Engineer: The site on our target, a bacterial GAF domain-containing protein, is mostly loops, with nonpolar side chains lying among acidic ones. A binder has to cover the former without stranding the latter away from water. We begin with a helical minibinder of 74 residues.

Target: MSEIKISEHPSHEQLLAQLRALLQPGESLLTHMANMSSLLYWSLPDVNWVGFYLRDGETLHLGPFQGKPACTLIPVGNGVCGTAAREQRTMHVPDVHAFPGHIACDSASNAEVVVPVIHAGEVWGVLDVDSPIAGRFTEADVHLLEMAARLLEEHCASAAGRLFMLDKA

Starting binder: QSVPSKQYEIHYKAYEIYRKEYKKLYGKDPSYKVLHKFFKAVREEIKKRGPEKLFTPEEAIELYKKALEKVLKQ

Analyst: The structures and binding effects we discuss are all computed, and none is measured.

Engineer: The first candidate is Y12->M/L35->D/F39->E. In the binder's first helix, Y12 touches target H92 and P94 and hydrogen bonds to E139. In the second, L35 meets target G135, and F39 covers P94, D95 and A134. What happens?

Analyst: It is predicted to destabilize the complex severely, and no reliable pose emerges. Putting carboxylates on a face that meets target D95 is a plausible cause, though the replacements cannot be judged separately.

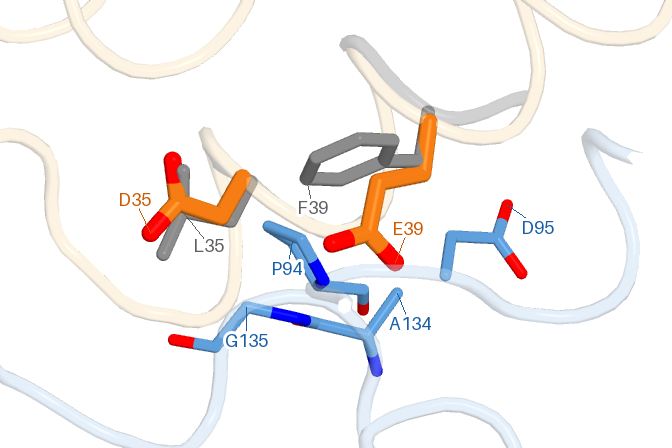
F39->E and L35->D are laid onto the earlier pose near target P94, D95, A134 and G135, with old side chains gray, new ones orange and target residues blue. In every panel, a dashed line is a polar contact in that particular model; the text follows the consensus of the predictions, so the two can differ.

Engineer: What about Y8->K? This first-helix tyrosine lies against target G79, V80, M91, V93 and F99.

Analyst: Strong destabilization is predicted. Lysine keeps only V93 and F99, and the binder's N-terminal loop loses contacts, although binder R19 gains a salt bridge to target E139. A flexible, charged chain probably covers this nonpolar patch poorly.

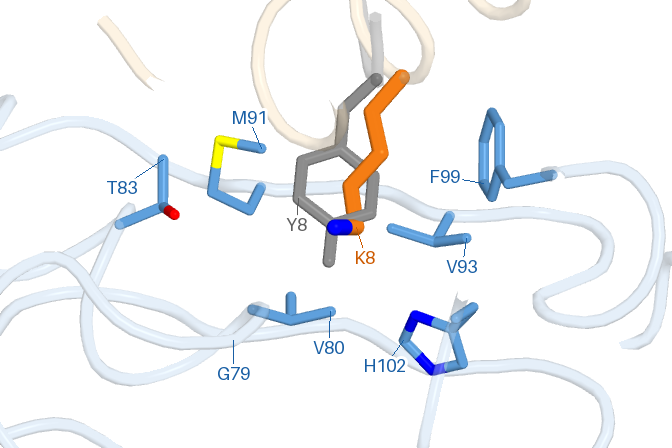
Y8->K is shown with target V80, M91, V93 and F99.

Engineer: Suppose Y12->A removes the ring that touches target H92 and P94, along with its hydrogen bond to E139.

Analyst: Predicted stability is about the same, so the starting design stays. Alanine still reaches H92 and P94, and binder Y15 gains a hydrogen bond to the backbone of target G135. The large side chain appears dispensable.

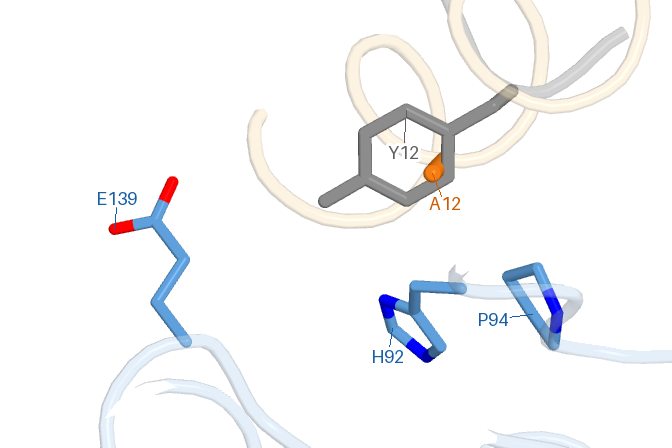
Y12->A is shown beside target H92, P94 and E139.

Engineer: V42, in the binder's second helix, has no lasting target contact. How does V42->I fare?

Analyst: It is predicted to destabilize the complex greatly. Isoleucine only grazes target A98, while binder S2, V3 and Y12 lose contacts. The extra bulk may disturb how the helices fit together.

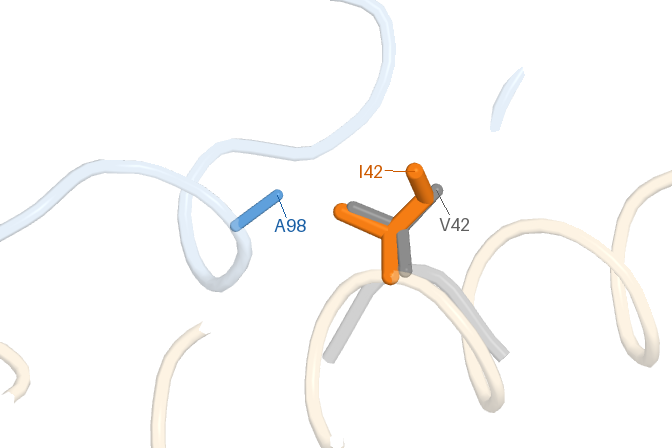
V42->I appears with target A98.

Engineer: On that same helix, Y32 rests against target I133 and R136 and hydrogen bonds to the latter. What does Y32->K do?

Analyst: This is predicted to stabilize the complex, and it becomes the best design so far. Lysine keeps the I133 contact and forms a salt bridge with target D46, though binder Y12 loses its hydrogen bond. Lysine likely suits the spot because its hydrocarbon stem can lie on isoleucine while its tip reaches the acid.

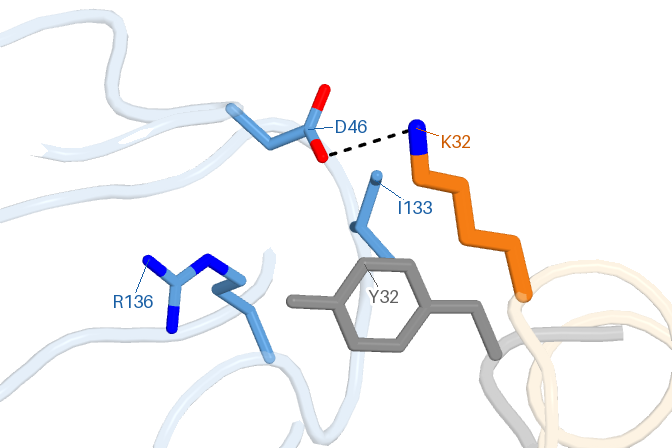
Y32->K is shown among target D46, I133 and R136.

Engineer: With K32 in place, consider Y15->L/F39->L/R43->E. Y15 in the first helix touches target P94, and F39 covers P94, D95, A134 and G135. R43 in the second pairs with target D95, touches H97 and hydrogen bonds to N110.

Analyst: The prediction is a large destabilization, with no dependable binding geometry. Glutamate may repel D95, and the leucines may leave P94 poorly covered, but their shares are unknown.

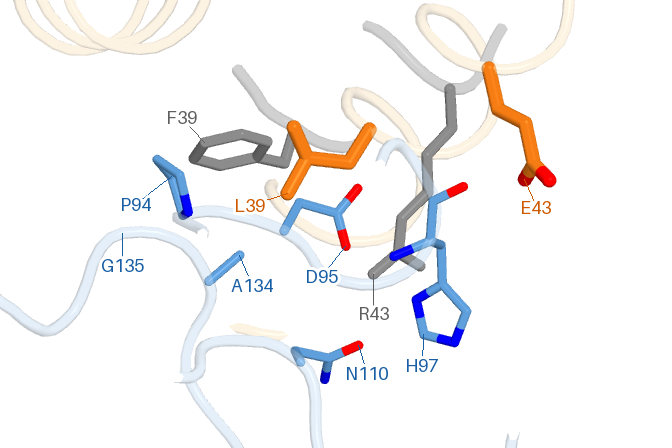
F39->L and R43->E are shown near target P94, D95, H97 and N110.

Engineer: Y8->F removes just the hydroxyl from the residue lying on target G79, V80, M91, V93 and F99. What follows?

Analyst: The complex is predicted to be much less stable. The ring meets target V80, T83, V93 and F99, but the pose shifts and binder S2 and V3 lose contacts. Together with the lysine result, this suggests that both ring and hydroxyl help seat the binder.

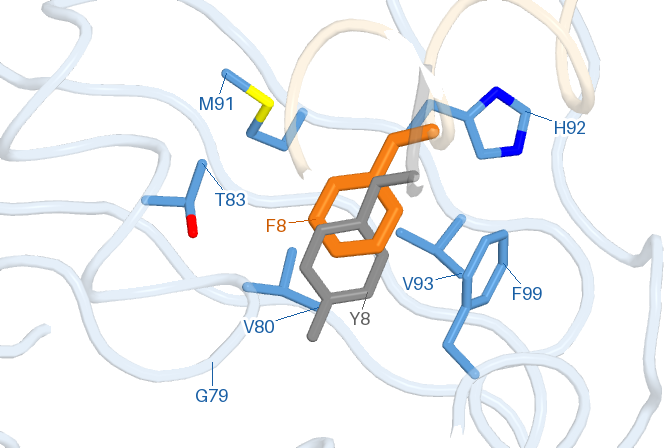
Y8->F appears with target G79, V80, T83, M91, V93 and F99.

Engineer: And Y64->S, in the third helix, where the tyrosine makes no persistent contact with the target?

Analyst: It is predicted to destabilize the complex sharply. Serine also stays off the target, and binder R43 gains a contact with target A98, so the interface offers no explanation. The tyrosine may support the binder's own fold.

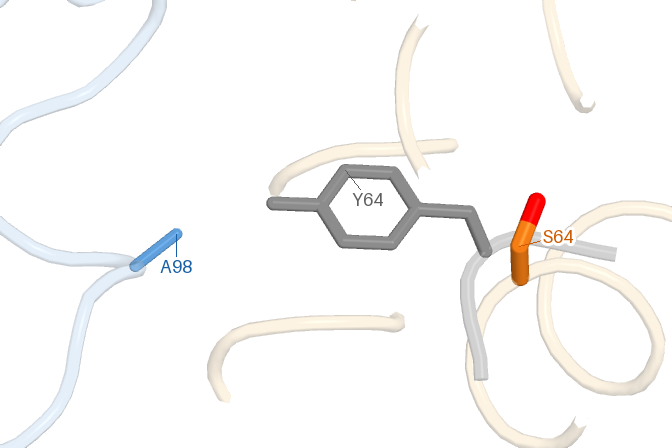
Y64->S is shown with target A98.

Engineer: K32->S changes the residue that pairs with target D46 and touches I133. How does it compare?

Analyst: A large loss of stability is predicted. Serine still touches I133, but the salt bridge is gone, which supports the idea that charge pairing is the lysine's advantage.

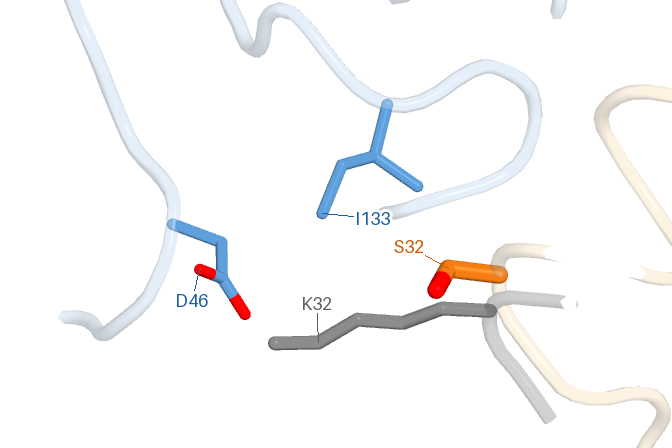
K32->S is shown beside target D46 and I133.

Engineer: Next is S5->A/Y12->A/Y18->A, all in the first helix. S5 hydrogen bonds to target E87, Y12 touches H92 and P94, and Y18 has no regular partner on the target.

Analyst: Together they are predicted to stabilize the complex, and they join K32 in the best design so far. A5 nestles against target E87 and M91, and A12 keeps H92 and P94. Binder Y8 gains target T83 and binder Y15 bonds to the G135 backbone, while binder S2, V3 and L35 shed contacts. Smaller side chains that favor a helix may help it settle. No single replacement earns the credit, and Y12->A alone was neutral earlier.

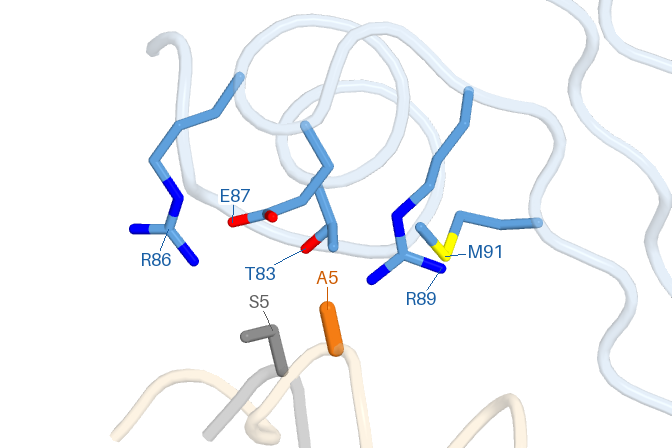
S5->A is shown near target T83, E87 and M91.

Engineer: From that design, what about Q7->W? The first-helix glutamine only brushes target F99.

Analyst: It is predicted to destabilize the complex. Tryptophan does lie against F99, but binder Y8 loses target T83, and binder R43 loses its hydrogen bond to target N110. Accommodating the bulky ring may cost more than its contact returns.

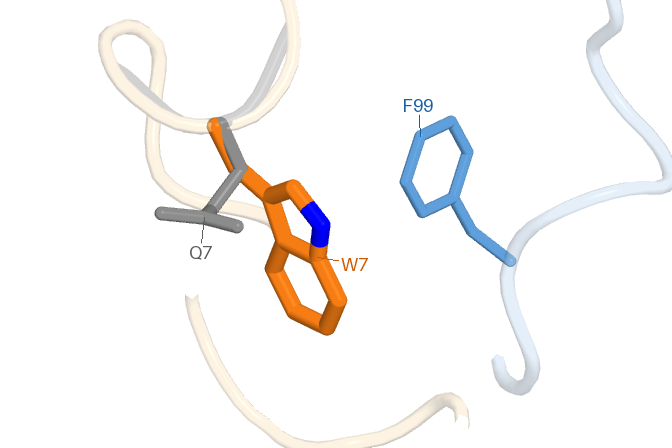
Q7->W appears beside target F99.

Engineer: Take A5->H/R19->T/K20->D, along the same helix. A5 touches target E87 and M91, R19 touches T138, and K20 forms a salt bridge with E139.

Analyst: Here the predicted destabilization is large. Histidine keeps E87 but loses M91, and neither T19 nor D20 holds a target contact. Gains elsewhere, including a hydrogen bond from binder Y8 to target H102, do not compensate. Crowding at position 5 and the reversed charge near E139 could both contribute.

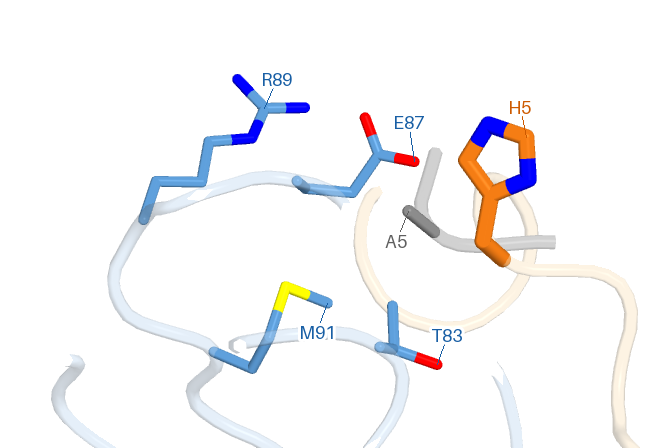
A5->H is shown with target T83, E87, R89 and M91.

Engineer: Binder Y15 now covers target P94 and G135 and bonds to the G135 backbone. What comes of Y15->R?

Analyst: Arginine is predicted to destabilize the complex heavily, leaving no trustworthy pose from which to read contacts. It can donate hydrogen bonds, but probably cannot replace a rigid aromatic ring against proline and glycine.

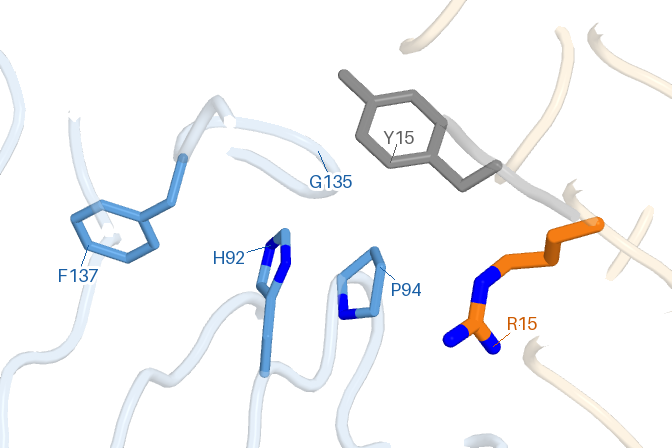
Y15->R is shown near target H92, P94, G135 and F137.

Engineer: How about E9->D/K20->R/R43->N? The old residues form salt bridges with target R89, E139 and D95 respectively, and R43 also bonds to N110.

Analyst: Predicted stability is essentially unchanged, and the candidate is not carried forward. D9 and R20 preserve their salt bridges, while N43 hydrogen bonds to D95. These positions seem to tolerate different lengths when the polar pairing survives, at least in this combination.

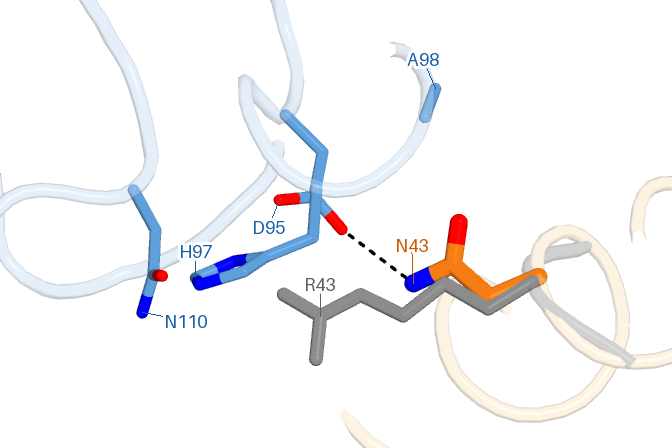
R43->N appears with target D95, H97, A98 and N110.

Engineer: F39->Y adds a hydroxyl to the ring over target P94, D95, A134 and G135. What is the effect?

Analyst: Destabilization is predicted. Tyrosine touches the same residues, and binder L35 regains target G135, so the contacts do not explain it. Perhaps the hydroxyl gives up water without finding a partner.

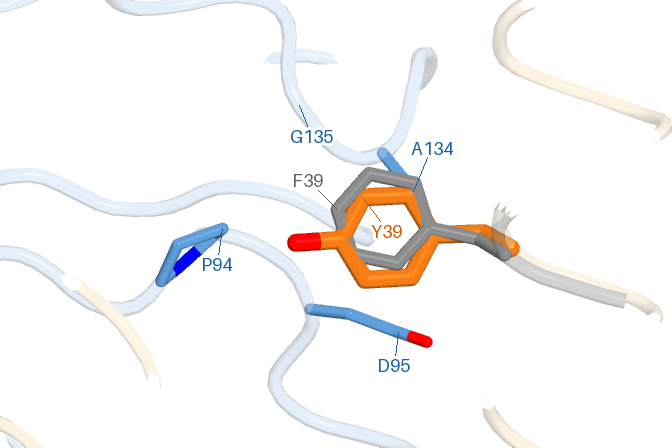
F39->Y is shown against target P94, D95, A134 and G135.

Engineer: And R19->V, where the first-helix arginine leans on target T138?

Analyst: That is predicted to destabilize the complex. Valine makes no sustained contact, binder A12 loses target H92, and binder K20 loses its salt bridge to target E139. Like threonine, valine is short and branched near the backbone, so it probably lacks the reach and suits the helix less well.

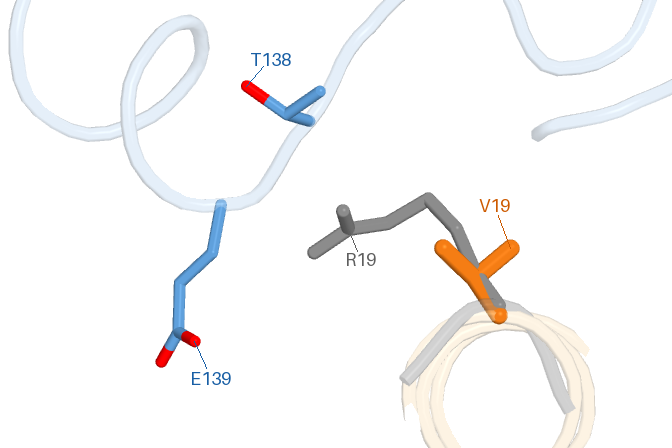
R19->V is shown beside target T138 and E139.

Engineer: Which design comes out best overall?

Analyst: The one carrying S5->A/Y12->A/Y18->A/Y32->K. It is predicted to form a far more stable complex than the starting binder, with a confidently modelled interface.

Final binder: QSVPAKQYEIHAKAYEIARKEYKKLYGKDPSKKVLHKFFKAVREEIKKRGPEKLFTPEEAIELYKKALEKVLKQ

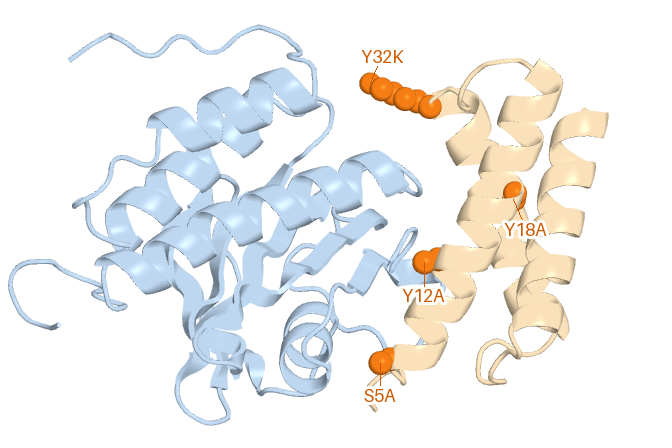
The whole final complex is shown with the target pale blue, the binder pale orange and the side chains that differ from the start as orange spheres.

Engineer: So what does this target want from a binder?

Analyst: The predictions favor an aromatic center: binder Y8 on the target patch around V80, M91, V93 and F99, with binder Y15 and F39 over target P94 and G135. The exact ring matters, with tyrosine preferred at 8 and phenylalanine at 39. Alanines at binder positions 5, 12 and 18 are favored as a set.

Around that center, they favor complementary polar groups: lysine at 32 for target D46, an acid at 9 for target R89, a base at 20 for target E139, and a hydrogen bond donor at 43 for target D95, along with a long side chain at 19 to reach target T138. They argue against charges in the aromatic positions, acids facing the target's acids, added bulk at 7 or 42, and trimming binder Y64, even though it lies outside the interface.